Target, the B30.2/SPRY domain of human putative tripartite motif-containing protein 49B: ELSAGPITGLRDRLNQFRVHITLHHEEANSDIFLCEILRSMCIGCDHQDVPYFTATPRSFLAWGAQTFTSGKYYWEVHVGDSWNWAFGVCNMYWKEKNQNEKIDGEDGLFLLGCVKNDIQRSLFTTSPLLLQYIPRPTSRVGLFLDCEAKTVSFVDVNQSSLIYTIPNCSFSPPLRPIFCCIHF

Starting minibinder, 72 residues: SALARKLDVTLFFLLINRILRRLGKRSARQVDPDSDPGRFYRQLARDHRDAMGRLRRRRRDLIRRIREEERQ

In silico complex, binder last:
Amino acid sequence: ELSAGPITGLRDRLNQFRVHITLHHEEANSDIFLCEILRSMCIGCDHQDVPYFTATPRSFLAWGAQTFTSGKYYWEVHVGDSWNWAFGVCNMYWKEKNQNEKIDGEDGLFLLGCVKNDIQRSLFTTSPLLLQYIPRPTSRVGLFLDCEAKTVSFVDVNQSSLIYTIPNCSFSPPLRPIFCCIHF
Amino acid sequence: SALARKLDVTLFFLLINRILRRLGKRSARQVDPDSDPGRFYRQLARDHRDAMGRLRRRRRDLIRRIREEERQ
């Protein structure tokens, strides 16, 4: 039902849950490009209600200042034509102490990412760990968090269409927004 | 401390790179190795393995520096 084809009124339905995401600056790599991203993510105006991602040759990591334990929340990230990014939500204490390098959805990362290598492009999710050999979404990606349904849905804003819903998320609230550039 | 925060970031990127390396390796086993997807998945696994190497060196350096600060 959340599926295929254009969903009339999707933007209006999601906007009622819209929140502003303020970046927690102390957790980010120090970098000149990071400063511009932080400014973009924290400034509220027509284009600046949405975190703005600028391509950079360096990795960075940022967390949102907000945390969520219950309810429904929506925000968007402006990815433009950029590659090698990921964003979503994570359990606040995602860093494991009891696990020996096991990696799956139980690690508390619920992300959509986009990677490019020499000849290909792909989308991936972390829970389930899934890679698709398909083109990335353009311009702007929305994220809808439903704490009760235990889902994270990713929306292509320009096409008003669902990209993917991560089902059965093993949330361990509080949850925190997370954004990163994956440059390796 | 500032070094501790940098270590946390390094650990996060080690995790992300491990995820992508595993994803590449697993996906490559499920397709024709000579196909475009097969080559893509193998390259993905290689790139992220190489990144893990760099990040492990950074982690080692950060741990050393943290221990030096604790001795002062």
């Amino acid at each position: 039902e959340l599926s295929a084809g254009p969903i009339t009124g999707l933007r209006d339905r999601l906007n009622q849950f819209r929140v502003h995401i303020t970046l927690h600056h102390e957790e980010a790599n120090s970098d000149i490009f990071l400063c511009e991203i932080l400014r973009s993510m924290c400034i509220g105006c027509d284009h600046q209600d949405v975190p703005y991602f600028t391509a950079t040759p360096r990795s960075f990591l940022a967390w949102g200042a907000q945390t969520f334990t219950s309810g429904k929340y929506y925000w968007e990230v402006h990815v433009g034509d950029s590659w090698n990014w990921a964003f979503g939500v994570c359990n606040m204490y995602w860093k494991e102490k009891n696990q020996n390098e096991k990696i799956d959805g139980e690690d508390g990362l619920f992300l959509l990412g986009c990677v490019k290598n020499d000849i290909q492009r792909s989308l991936f999710t972390t829970s389930p760990l899934l890679l698709q050999y398909i083109p990335r979404p353009t311009s702007r990606v929305g994220l809808f968090l439903d704490c009760e349904a235990k889902t994270v849905s990713f929306v292509d804003v320009n096409q008003s269409s669902l990209i993917y819903t991560i089902p059965n998320c093993s949330f361990s609230p509080p949850l925190r927004p997370i954004f990163c550039c994956i440059h390796f | 401390s500032a070094l501790a925060r940098k270590l946390d970031v390094t650990l996060f990127f080690l995790l992300i790179n491990r995820i992508l390396r595993r994803l590449g390796k697993r996906s490559a086993r499920q397709v024709d190795p000579d196909s475009d997807p097969g080559r893509f998945y193998r390259q993905l696994a290689r790139d992220h393995r190489d990144a893990m190497g760099r990040l492990r060196r950074r982690r080692r350096d950060l741990i050393r520096r943290i221990r030096e600060e604790e001795r002062q």

The site is a largely hydrophobic surface of strands and loops, including target L61, W94, L109, F124 and L131, with charged groups such as E26 and K95. The binder lays its first helix along it and adds contacts from its second. All structures and binding effects here come from evaluating computer models, not from measurements. Each variant is compared with the template, the best design so far.

What does L15Q/Y41R/R57Q do? Binder L15 rests against target W94, I103 and L109, Y41 meets target L131, and R57 has no lasting partner. Predicted binding is greatly reduced, and the template stays. The variant cannot be placed reliably, perhaps because polar groups replace two side chains that covered hydrophobic surface.

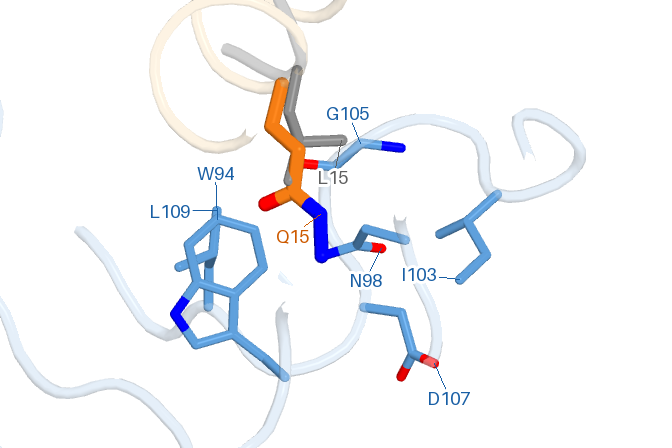
L15Q near target W94, I103 and L109, with the old side chain gray, the new one orange and target residues blue. Dashes in these pictures mark polar contacts in a single prediction; a bond that most other predictions lack is treated as absent in the text.

How does R5H/V9T/N17M fare? Binder R5 forms a salt bridge with target E26, V9 touches target L61 and W63, and N17 grazes target F184. Predicted binding is essentially unchanged, so nothing is kept. H5 hydrogen-bonds to the backbone of target E27, T9 retains L61, and M17 reaches I182, so gains may offset losses.

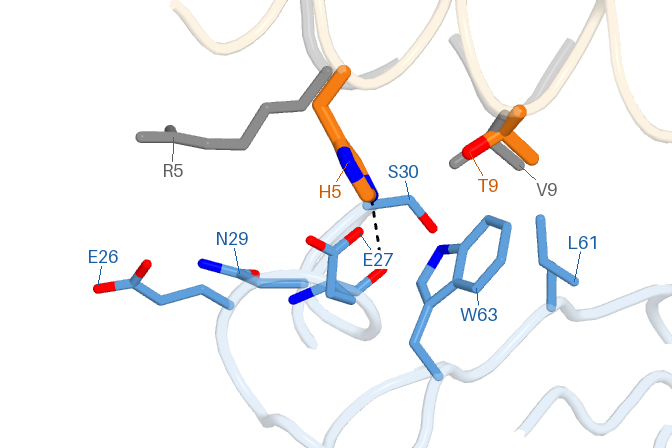
R5H and V9T near target E26, E27, L61 and W63.

What about R5E/F12S/L23A? Binder R5 pairs with target E26, F12 sits among target L61, W94, L109, I178 and C180, and L23 lies against target L129 and L131. Predicted affinity is far lower, and the variant is dropped. No dependable binding arrangement emerges. Shrinking two hydrophobic side chains and putting an acid near target E26 could each contribute.

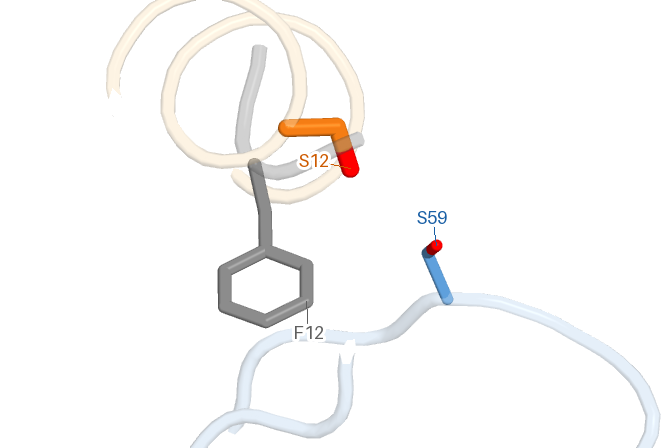
F12S near target S59, with the old binder overlaid on the new pose.

Does K6R/L11E/K25R make a difference? Neither binder lysine has a steady contact, and L11 only brushes target W94 and K95. Predicted binding is greatly improved, and this becomes the template. R6 forms a salt bridge with target E27, E11 skims W94, and R25 stays free. Better charge matching is plausible, but these modest contact changes do not fully explain the gain or single out a replacement.

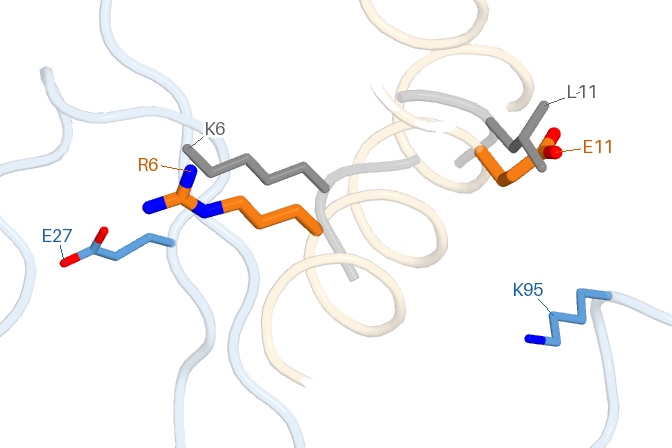
L11E and K6R with target E27 and K95.

What follows from F13L/S27A/R58K? Binder F13 covers target S59, F60, L61 and C180, while S27 and R58 graze target L131 and A28, respectively. Predicted affinity is about the same, and the template stands. L13 keeps only target S59, suggesting that the aromatic ring is dispensable. Binder R5 switches from target E26 to E27, and R6 loses its salt bridge.

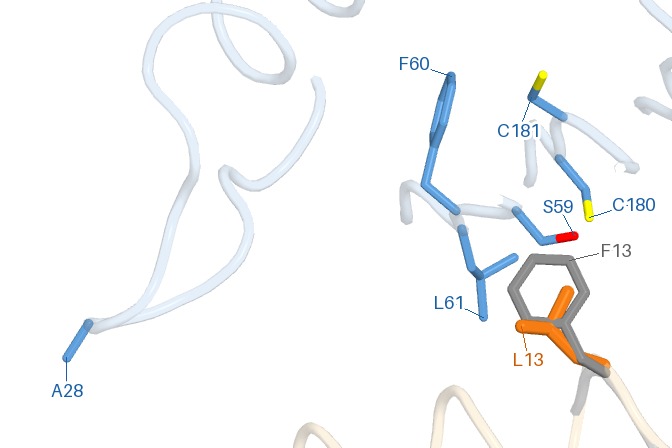
F13L near target S59, F60, L61 and C180.

What does D8Y do alone? Binder D8 forms a salt bridge with target K95. The replacement is predicted to stabilize the complex and joins the template. Y8 lies against target L61, W94 and K95 and hydrogen-bonds to W94, while binder E11 takes over the salt bridge. The ring probably adds buried surface without leaving the lysine unpaired.

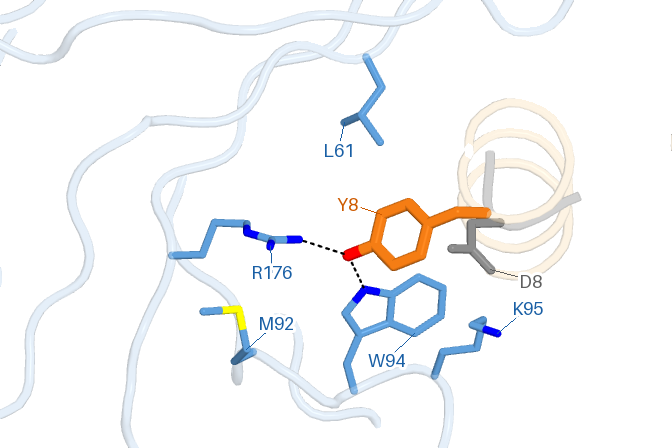
D8Y near target L61, W94 and K95.

How does F13W/I19H/R54S compare? Binder F13 spans target S59, F60, L61, C180 and I182, I19 meets target I103, T126 and L129, and R54 brushes target F184. Predicted binding is sharply reduced, so the template holds. The model finds no convincing placement. Tryptophan may be too bulky here, or histidine too polar for its mostly hydrophobic neighbors.

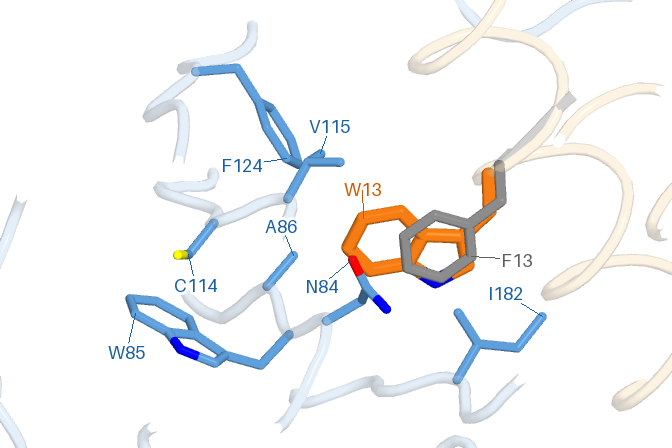
F13W near target W85, V115, F124 and I182, with the old binder overlaid on the new pose.

And F12I/R18E/L23A? Binder F12 occupies its hydrophobic pocket, R18 touches target I103, and L23 contacts target F124, L129, L130 and L131. The combination is expected to hurt badly and is discarded. The binder shifts: I12 retains only target L61 and W94, and A23 only L131, while E18 pairs with target K102. Lost packing at binder positions 12 and 23 probably outweighs the new salt bridge.

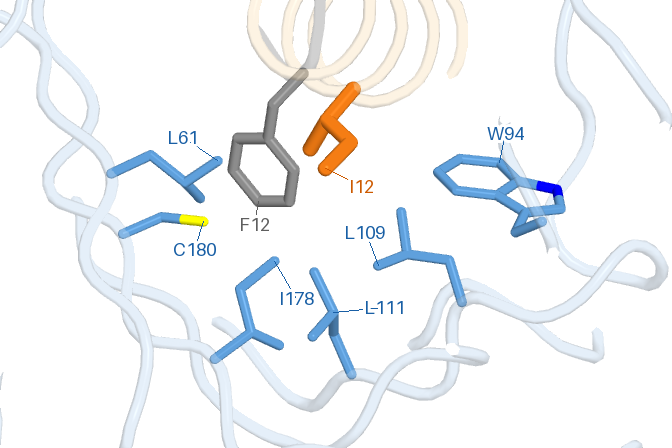
F12I among target L61, W94, L109, I178 and C180.

What happens with R18L/L23W/H48D? Binder R18 leans on target I103, L23 on the patch around target F124 and L129, and H48 on target F184. Predicted affinity is lower, and the template remains. L18 adds target E101, and W23 reaches target V115 and S122 and hydrogen-bonds to the L130 backbone, but D48 hardly meets F184. Binder R5 also loses its salt bridge, so the added contacts may come at the expense of fit elsewhere.

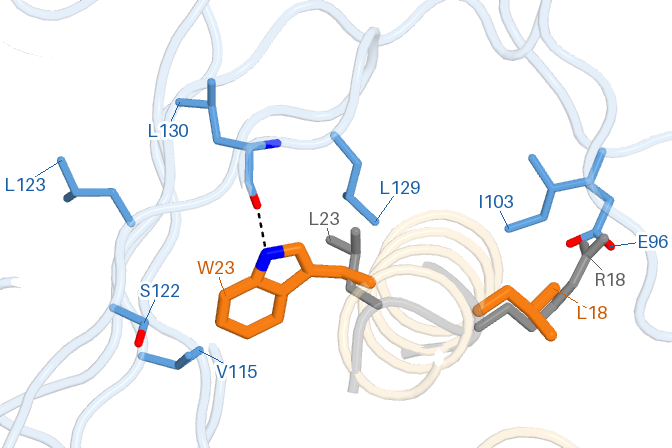
L23W and R18L near target I103, V115, S122, L129 and L130.

Where does F13L/S27A/H48A lead? Binder F13 covers the patch around target L61 and C180, S27 skims target L131, and H48 rests on target F184. Predicted binding is slightly improved, and all three replacements are carried forward. L13 keeps target S59, A48 only grazes F184, and binder L44 now settles against that ring. Since F13L/S27A made no difference alongside R58K, H48A may be helping by making room, though it is not tested alone.

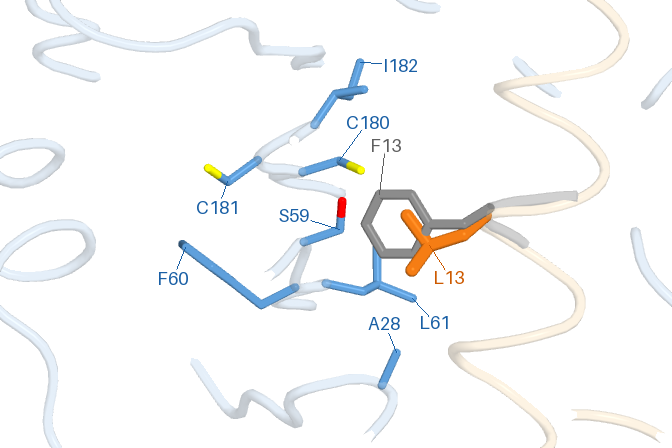
F13L near target S59, L61, C180 and I182.

What is the effect of Y8D/N17I/A51V? Binder Y8 touches target L61 and hydrogen-bonds to W94, while N17 and A51 lightly contact target F184. The variant is predicted to destabilize the complex and is set aside. D8 pairs with target K95, V51 packs against F184, and I17 makes only glancing contact. Losing the tyrosine may contribute, but the other replacements could matter as much.

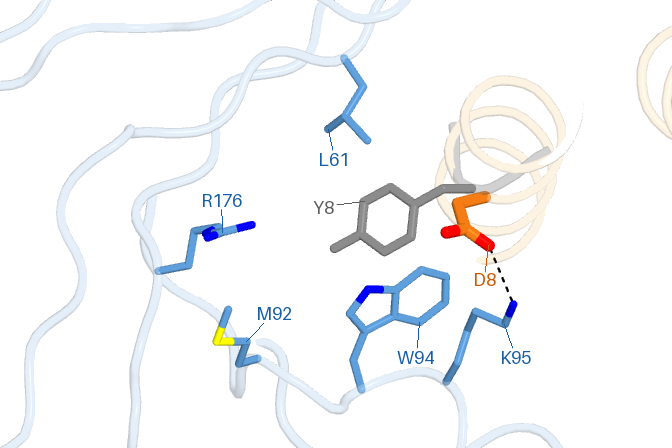
Y8D near target L61, W94 and K95.

How about V9N/Y41I/L44F? Binder V9 sits against target E26, A28 and L61, Y41 against target L131, and L44 against target V115 and F184. Predicted binding is reduced, leaving the template in place. N9 hydrogen-bonds to target E26 and W63, I41 adds Y133, and F44 adds L131. Those bonds may not repay the cost of stripping water from an amide, and binder R5 loses its salt bridge too.

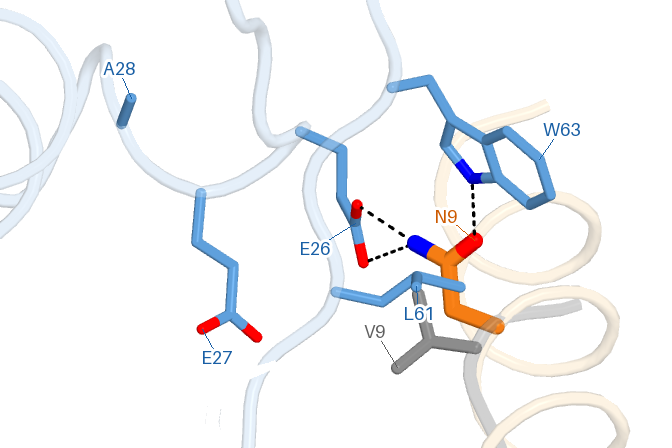
V9N near target E26, A28, L61 and W63.

What comes of R6K/Y8D/R18E? Binder R6 forms salt bridges with target E26 and D31, Y8 engages target L61 and W94, and R18 now has no steady partner. Predicted binding is roughly unchanged, and the template is retained. K6 only brushes target N29, D8 pairs with K95, and E18 grazes I103. The contacts do not explain why giving up both R6 and Y8 costs so little here.

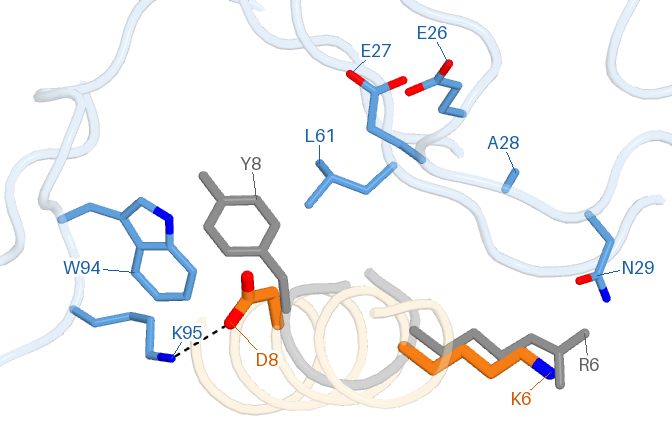
Y8D and R6K near target E26, N29, W94 and K95.

What does N17M/A48S/R58K bring? Binder N17 and A48 lie just within reach of target F184, and R58 touches target A28 and N29. Predicted affinity is about level, so these replacements are not adopted. M17 packs against target F184 and K58 hydrogen-bonds to N29, while binder L20 loses target I182. The small changes may cancel.

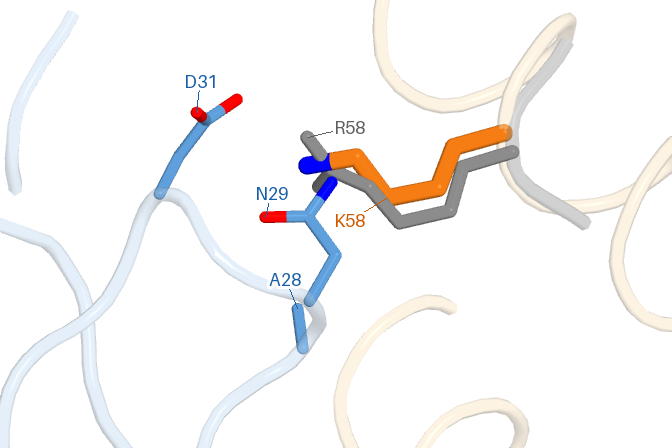
R58K near target A28, N29 and D31.

Which design is best overall? It carries K6R/D8Y/L11E/F13L/K25R/S27A/H48A, with a confidently modelled interface and predicted binding greatly improved over the start: SALARRLYVTEFLLLINRILRRLGRRAARQVDPDSDPGRFYRQLARDARDAMGRLRRRRRDLIRRIREEERQ

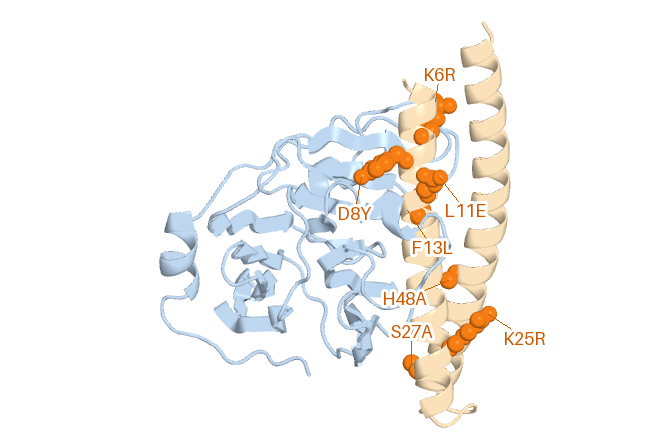
The final complex, with the target pale blue, the binder pale orange and side chains that differ from the start as orange spheres.

What does this target want from a binder? The predictions favor a hydrophobic face on the first helix: F12 in the pocket around target L61, W94 and L109, with L15, I19 and L23 continuing toward target F124 and L131. Tyrosine at binder position 8, against target W94, is the only replacement shown to help by itself, although one combination tolerates its loss. On the second helix, binder F40, Y41 and L44 cover target V115, L131 and F184. Leucine suffices at binder position 13, and a small side chain at 48.

Around this core, the favored design matches charges, with binder R5 and R6 near target E26 and D31, and binder E11 near target K95. Judging from combined replacements, the predictions argue against shrinking binder F12 or L23, putting tryptophan at 13 or 23, placing polar groups at 15 or 19, and using asparagine at 9, where threonine is tolerated.